The target is a PARP-type domain-containing protein from Alphaproteobacteria.

Target sequence: MTEKRLWIALVTFERRDEKQHMLPEWAHGACGWMVAVAQDEEAARGLLVRDVESQGFRVLAIEDEREVFGDDEIEEVDDHLAMNFRVIEPRKQTVWGTIHGYMGEGEA

Starting nanobody (VHH) binder, numbered sequentially along the chain: QVQLQESGGGLVQPGGSLRLSCAASGRTSGFYAMGWFRQAPGKGREFVASIKWRSGSTDYTDSVKGRFTISRDNAKNTMYLQMNNLKPEDTATYYCARSFIPRYLRVAGNYEHWGQGTQVTVSS

Predicted starting complex, target first:
């Protein structure tokens, strides 16, 4: 029986293809907290990268990654992430929280 | 909801010092960084300094390096700006702000929450 552990991390990413439409046109990139369900930190990181990149993004950084043991710890970083985690389907291994778009330096 | 309140502004002579405080209250989950901006009459908001909350990593605009120090107290949810060797050109309304973004912290548009501002006037 495989033990599944919970990991959170702040993931920063940007559009890989100009035609990516999940971010508003004003956004240079975005970040958000995510949950991964994985056996260890390296597996968690791989799941996060794979999910973000499957959506047409390039991962720029994964920061503040740590193991958590319940939805209270998830809620500490993002209420929406905790809400989404509570309804995760059994086979899903990643959960997205609030996505915060950002502007680059020199953009209006 | 989050509220940011600046304090510590005032009138000071050139060469003097002030310490600004920014206290956060209300629900405060998940922010990444805080910053100070300032606005002189007739000008836009100018980046002064930022601090990444967990790491303590700091950044400053060139005109304040060596004179201003940003810091934070995690237990009090409070950020500070120690301003030394003040000059007339430092005269402005100073705003604290909070961001969920780990990059481009010099860009005011990347901060979601703002205080009401505190006036700093440097004059003889």
């Amino acid at each position: 029986m495989t033990e599944k552990r919970l990991w959170i991390a702040l993931v920063t990413f940007e559009r890989r293809d100009e035609k990516q439409h999940m971010l508003p046109e004003w956004a240079h990139g975005a970040c958000g907290w995510m949950v991964a369900v994985a056996q260890d930190e390296e597996a968690a990181r791989g799941l996060l990268v794979r999910d973000v990149e499957s959506q047409g993004f390039r991962v720029l950084a994964i920061e503040d990654e740590r193991e958590v043991f319940g939805d209270d710890e998830i809620e500490e970083v993002d209420d929406h992430l905790a809400m989404n985690f509570r309804v995760i389907e059994p086979r899903k291994q990643t959960v997205w929280g609030t996505i915060h778009g950002y502007m680059g330096e020199g953009e209006a | 909801q989050v509220q940011l309140q600046e304090s510590g502004g005032g009138l000071v002579q050139p060469g003097g010092s002030l310490r600004l405080s920014c206290a956060a209250s209300g629900r405060t989950s998940g922010f990444y960084a805080m910053g100070w901006f300032r606005q002189a009459p007739g000008k836009g908001r100018e980046f002064v300094a930022s601090i990444k909350w967990r790491s303590g990593s700091t950044d400053y605009t060139d005109s304040v390096k060596g004179r201003f120090t940003i810091s934070r107290d995690n237990a009090k949810n409070t950020m500070y700006l120690q301003m030394n060797n003040l000059k007339p050109e430092d005269t402005a309304t100073y705003y604290c702000a909070r961001s969920f973004i780990p990059r481009y912290l010099r860009v005011a548009g990347n901060y979601e929450h703002w205080g009401q501002g505190t006036q700093v006037t440097v004059s003889s």

All structures and binding outcomes described here are computed predictions, and none has been measured in an experiment.

Step 1 changes binder serine 29 to methionine and isoleucine 101 to leucine, and the result is inferior by the score. In CDR1, Ser29 only grazes the target, whereas Met29 rests against target Glu76. In CDR3, Leu101 keeps target Tyr102 but trades His100 for Cys31, and binder Tyr104 loses target His28. These losses may outweigh the gains, although the two changes cannot be judged separately.

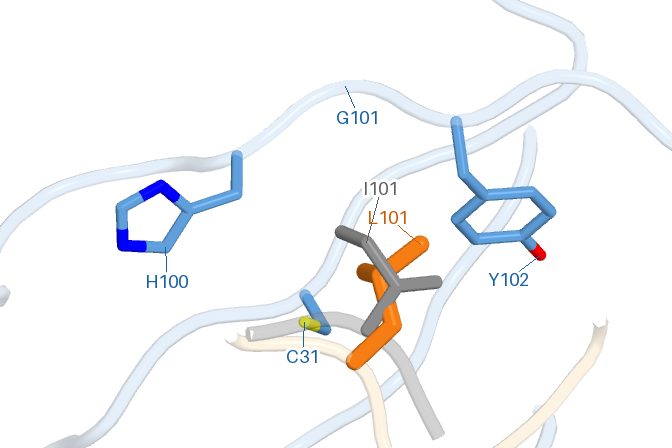
Isoleucine 101 to leucine, with the old side chain gray, the new one orange, and target Cys31, His100, Gly101 and Tyr102 blue. Each close-up shows one of several predicted models, with close polar atoms joined by dashes; the text goes by what most predictions agree on, which may be fewer bonds.

Step 2 changes glycine 30 to threonine and isoleucine 101 to aspartate. By the score, this design is far inferior to the parent sequence, still the starting one. In the parent, Gly30 brushes target Glu76 and Val77, and Ile101 lies against target His100 and Tyr102. The variant cannot be placed reliably, so its contacts are unknown. Burying a charge against those rings could be costly, as could losing glycine's flexibility.

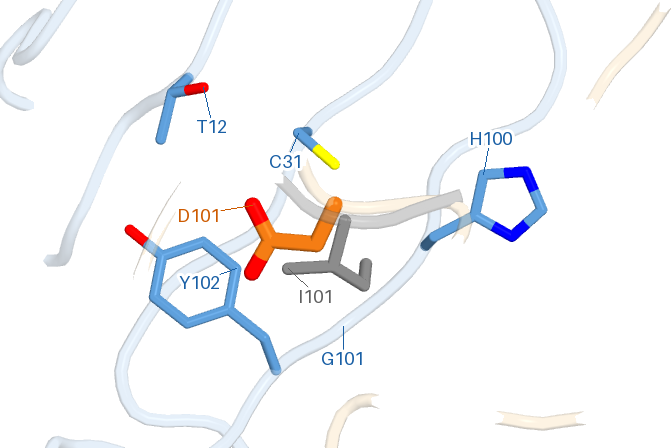
Isoleucine 101 to aspartate, with target Thr12, Cys31, His100 and Tyr102.

In step 3, arginine 54 to asparagine and tyrosine 104 to glutamine together prove inferior by the score. In CDR2, Arg54 touches target Asp64 and the similarly charged Arg66, while Asn54 removes that repulsion and hydrogen bonds to Asp64. Binder Tyr104 spans target His28, Tyr102, Gly104 and Glu105, but Gln104 offers only packing against Tyr102 and a hydrogen bond to the Glu105 backbone. Loss of the broad aromatic surface is the likelier cause.

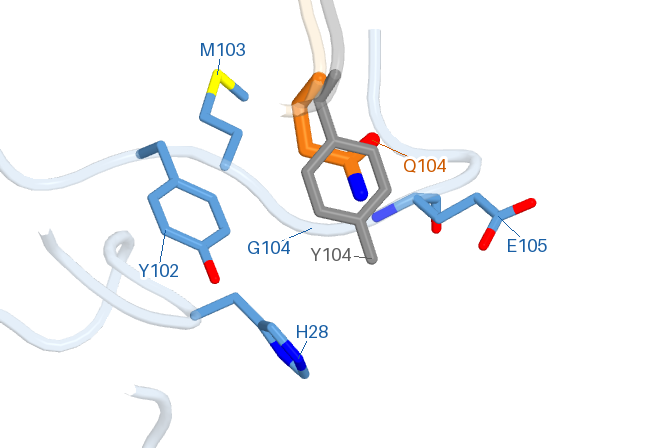
Tyrosine 104 to glutamine, with target His28, Tyr102, Gly104 and Glu105.

Step 4 makes a single change, arginine 103 to glycine, which is inferior by the score. Arg103 in CDR3 leans on target Thr12 and Leu60, and without it no dependable binding arrangement is predicted. Glycine removes the side chain and may also loosen the loop.

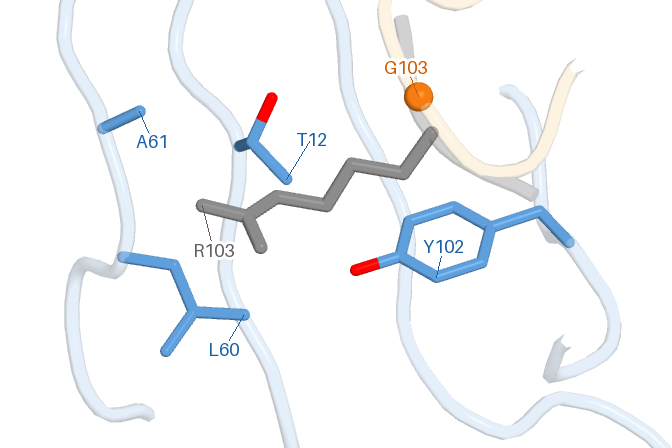
Arginine 103 to glycine, with target Thr12, Leu60 and Tyr102.

Step 5 changes tyrosine 32 to valine, giving a design that is superior by the score. Tyr32 in CDR1 touches target Leu10 and hydrogen bonds to target Glu63. Val32 retains only the Leu10 contact, while binder Ser29 settles against target Val77. The hydrogen bond appears dispensable, and a compact hydrophobic residue may let CDR1 sit closer. Val32 enters the parent sequence.

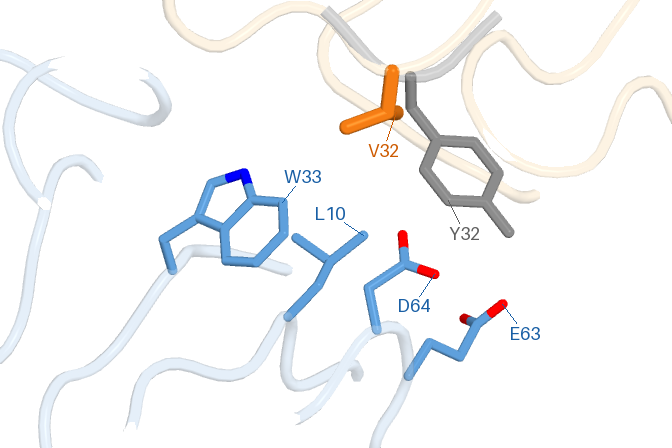
Tyrosine 32 to valine, with target Leu10, Trp33 and Glu63.

Changing asparagine 110 to methionine in step 6 is inferior by the score. Asn110 in CDR3 contacts target Tyr102 and Met103 and hydrogen bonds to the latter's backbone, whereas Met110 keeps only Tyr102. Binder Arg54 gains target Trp33, but binder Ser29 and Arg103 lose target Glu76 and Leu60, respectively, and binder Tyr104 loses a hydrogen bond to target His28. A nonpolar side chain probably cannot replace the anchor that the amide provides.

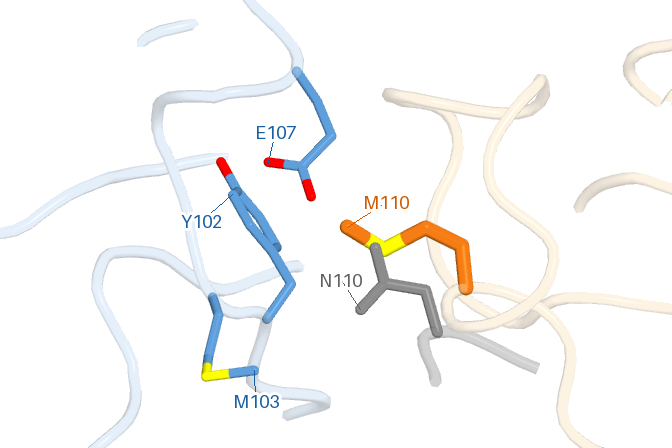
Asparagine 110 to methionine, with target Tyr102, Met103 and Glu107.

Step 7 combines glycine 30 to alanine with isoleucine 101 to methionine, and the pair is inferior by the score. In the current parent sequence, Gly30 forms a backbone-to-backbone hydrogen bond with target Val77, which Ala30 merely skims. Met101 adds target Cys31 to His100 and Tyr102, and binder Pro102 reaches target Glu63, but binder Ser29 loses target Val77 and binder Arg103 loses target Leu60. The added methyl at position 30 may disturb the close approach of CDR1, though its effect is not isolated.

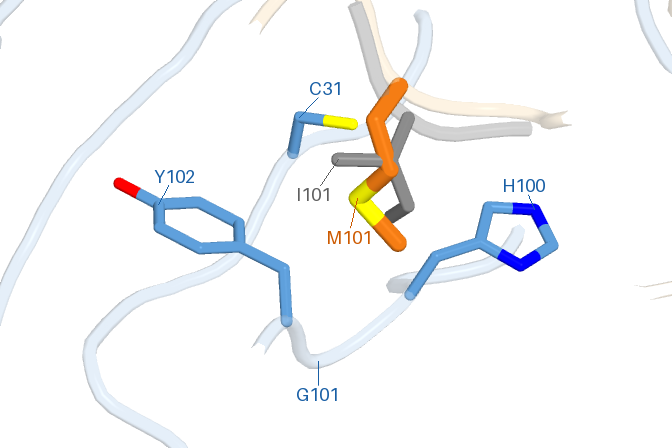
Isoleucine 101 to methionine, with target Cys31, His100 and Tyr102.

In step 8, isoleucine 101 to histidine and valine 107 to histidine yield a variant inferior by the score. His101 keeps target His100 and Tyr102, adds Cys31 and hydrogen bonds to the target Gly101 backbone. Further along CDR3, Val107 touches target Met103 and Glu105, but His107 reaches only Met103. Binder Ser29 and Arg103 again lose target Val77 and Leu60, so the local gains may come at the expense of the wider fit.

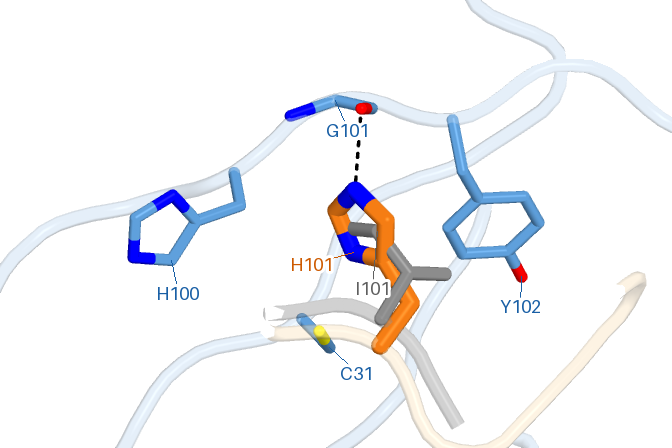
Isoleucine 101 to histidine, with target Cys31, His100, Gly101 and Tyr102.

Step 9, asparagine 110 to proline, is inferior to the parent sequence by the score. Pro110 makes no lasting contact, giving up target Tyr102 and Met103 along with the backbone hydrogen bond. Binder Ser29, Arg103 and Tyr104 suffer the same losses as in step 6, which suggests that Asn110 helps position the rest of the interface.

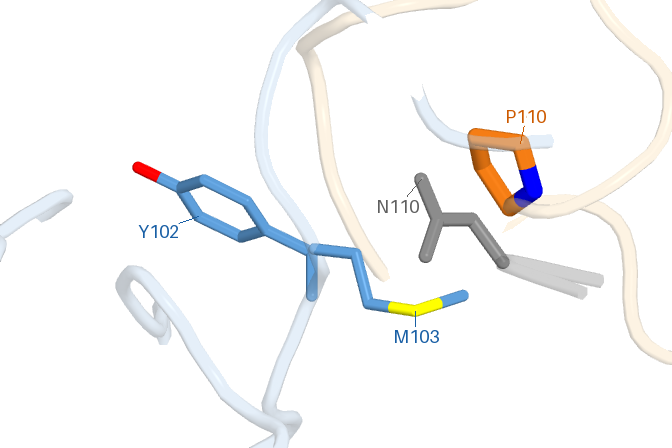
Asparagine 110 to proline, with target Tyr102 and Met103.

Step 10 changes arginine 54 to asparagine and isoleucine 101 to threonine. By the score, the result is superior. Asn54 replaces a salt bridge to target Asp64 with a hydrogen bond and removes the positive charge near target Arg66. Thr101 keeps target Tyr102 but releases His100. Binder Val32 gains target Trp33 and binder Arg103 gains target Tyr102, while binder Ser29 loses target Glu76. Relief of repulsion and a smaller residue at 101 may each contribute, and the result supports attributing the decline in step 3 to Gln104. Both changes are carried forward.

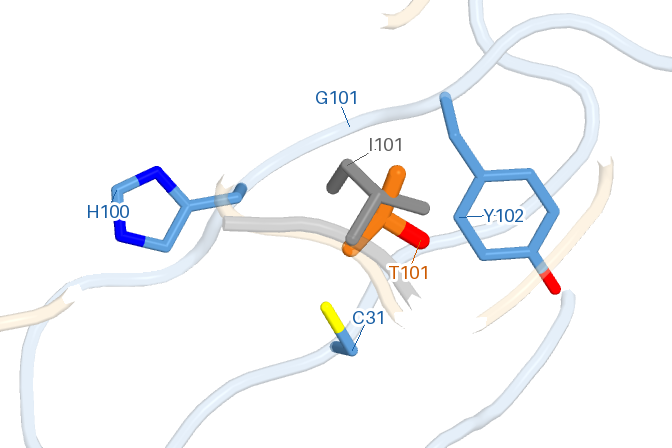
Isoleucine 101 to threonine, with target Cys31, His100 and Tyr102.

With arginine 103 to lysine and asparagine 110 to aspartate, step 11 is far inferior by the score. In the parent sequence, Arg103 lies against target Thr12 and Tyr102, and Asn110 bonds to the target Met103 backbone. The variant has no trustworthy placement to compare. Aspartate may be at fault, since it lacks the amide's hydrogen bond donor and brings negative charge toward an acidic stretch of the target.

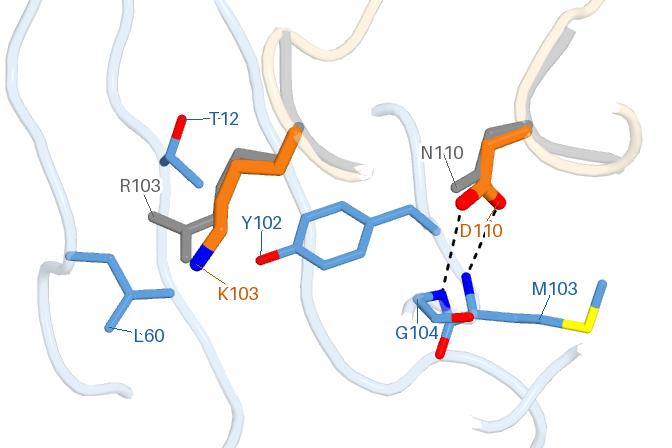
Arginine 103 to lysine and asparagine 110 to aspartate, with target Thr12, Leu60, Tyr102 and Met103.

Step 12 pairs tyrosine 104 to glutamate with asparagine 110 to histidine, and comes out far inferior by the score. His110 preserves the contacts of Asn110, including the hydrogen bond. Glu104, however, gives up target His28, Tyr102 and Gly104 and sits against the negatively charged Glu105. Binder Thr101 also loses target Tyr102. Repulsion and lost aromatic packing at position 104 are the more plausible explanation.

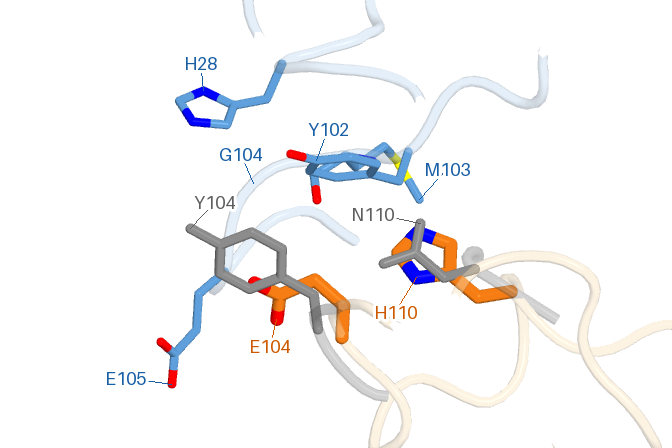
Tyrosine 104 to glutamate and asparagine 110 to histidine, with target His28, Tyr102, Met103 and Glu105.

In step 13, tyrosine 104 to leucine and glycine 109 to lysine leave the design inferior by the score. Leu104 retains target His28, Tyr102 and Gly104 but misses Glu105. Lys109 in CDR3 rests on target Met103, which Gly109 scarcely reaches. Leucine may be too short to stand in for tyrosine, although a cost from replacing glycine cannot be excluded.

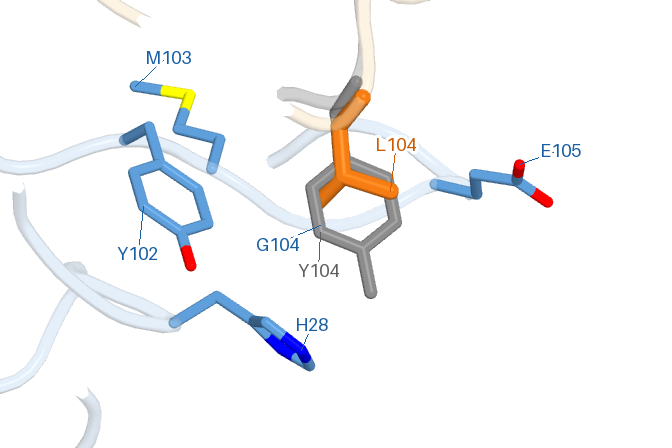
Tyrosine 104 to leucine, with target His28, Tyr102, Gly104 and Glu105.

Step 14 changes serine 29 to alanine and is about equivalent by the score. Both residues make only glancing contact with target Glu75, Glu76 and Val77, and Ser29 also brushes target Asp79. The hydroxyl seems to contribute little, and the parent sequence keeps Ser29.

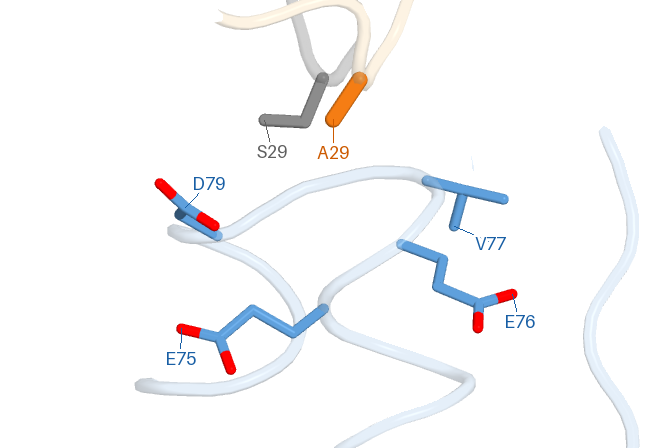
Serine 29 to alanine, with target Glu75, Glu76, Val77 and Asp79.

Threonine 101 to proline and asparagine 110 to aspartate, in step 15, are together far inferior by the score. The parent residues both touch target Tyr102, and Asn110 also holds target Met103, but the variant's position on the target is uncertain. The resemblance to step 11 casts suspicion on Asp110, though proline could also distort CDR3.

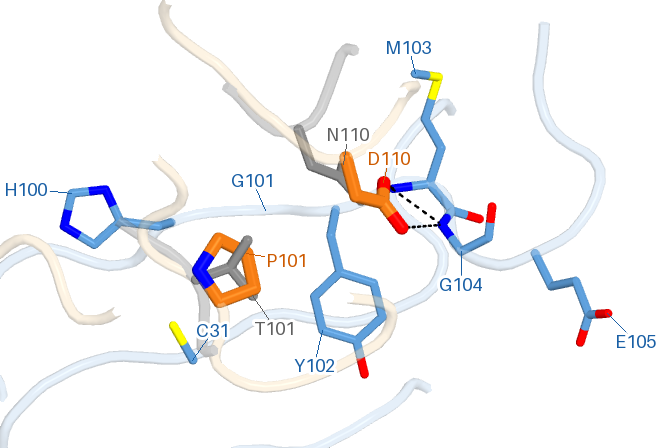
Threonine 101 to proline and asparagine 110 to aspartate, with target Cys31, His100, Tyr102 and Met103.

Step 16 changes threonine 101 to valine and arginine 103 to isoleucine, and the design is superior by the score. Thr101 touches only target Tyr102, whereas Val101 also reaches target Cys31 and His100. Ile103 keeps the arginine's contacts with target Thr12 and Tyr102, so these need no positive charge. Branched hydrophobic residues plausibly suit this largely uncharged strand surface, but neither change is tested alone. Both are retained.

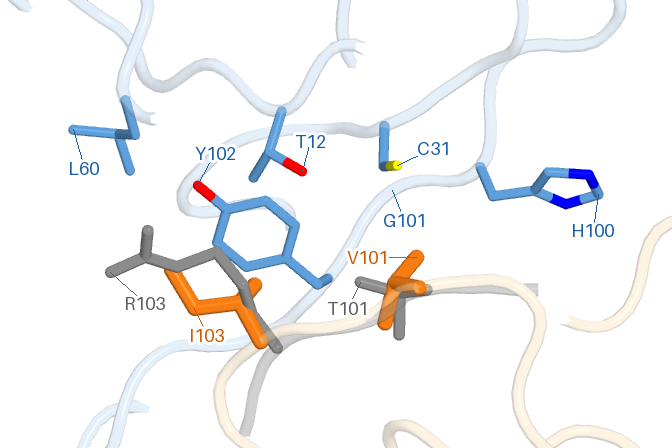
Threonine 101 to valine and arginine 103 to isoleucine, with target Thr12, Cys31, His100 and Tyr102.

The best design carries Val32, Asn54, Val101 and Ile103. It is far superior to the starting design by the score, and its interface is predicted with moderate confidence.

Final sequence: QVQLQESGGGLVQPGGSLRLSCAASGRTSGFVAMGWFRQAPGKGREFVASIKWNSGSTDYTDSVKGRFTISRDNAKNTMYLQMNNLKPEDTATYYCARSFVPIYLRVAGNYEHWGQGTQVTVSS

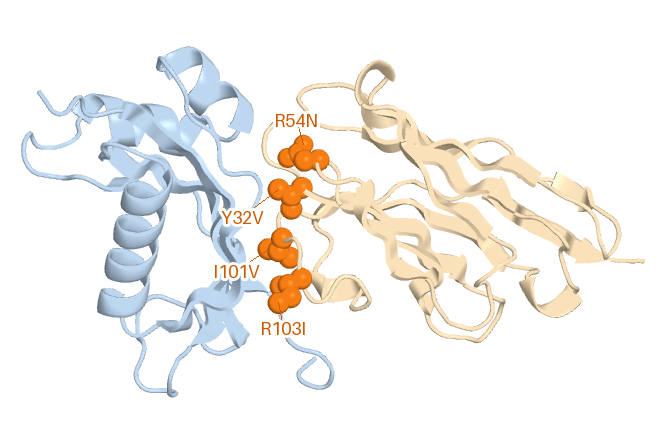
The whole final complex, with the target pale blue, the binder pale orange and the side chains that differ from the start as orange spheres.

The predictions favor a binder whose CDR3 covers the target's strands with hydrophobic residues. Binder Phe100 meets target His100, and binder Pro102 meets target Leu10 and Cys31, though neither is varied here. Paired changes point to a compact, beta-branched residue such as valine at binder position 101, a side chain such as isoleucine at 103 to cover target Thr12 and Tyr102, and tyrosine at 104. Asparagine is preferred at binder position 110, where it bonds to the target Met103 backbone.

Around this core, the predictions favor a small hydrophobic residue at binder position 32 against target Leu10 and, less certainly, glycine at 30 beside target Val77 and a neutral amide at 54 beside target Asp64. Binder Arg27 and Lys52, also unvaried, form modelled salt bridges with target Asp79 and Glu63. The changes to avoid are glycine at binder position 103 and methionine or proline at 110, and probably leucine, methionine, histidine or proline at 101. Acidic residues in these CDR3 contacts look least suitable: every design with one at 101, 104 or 110, always alongside another change, is far inferior by the score.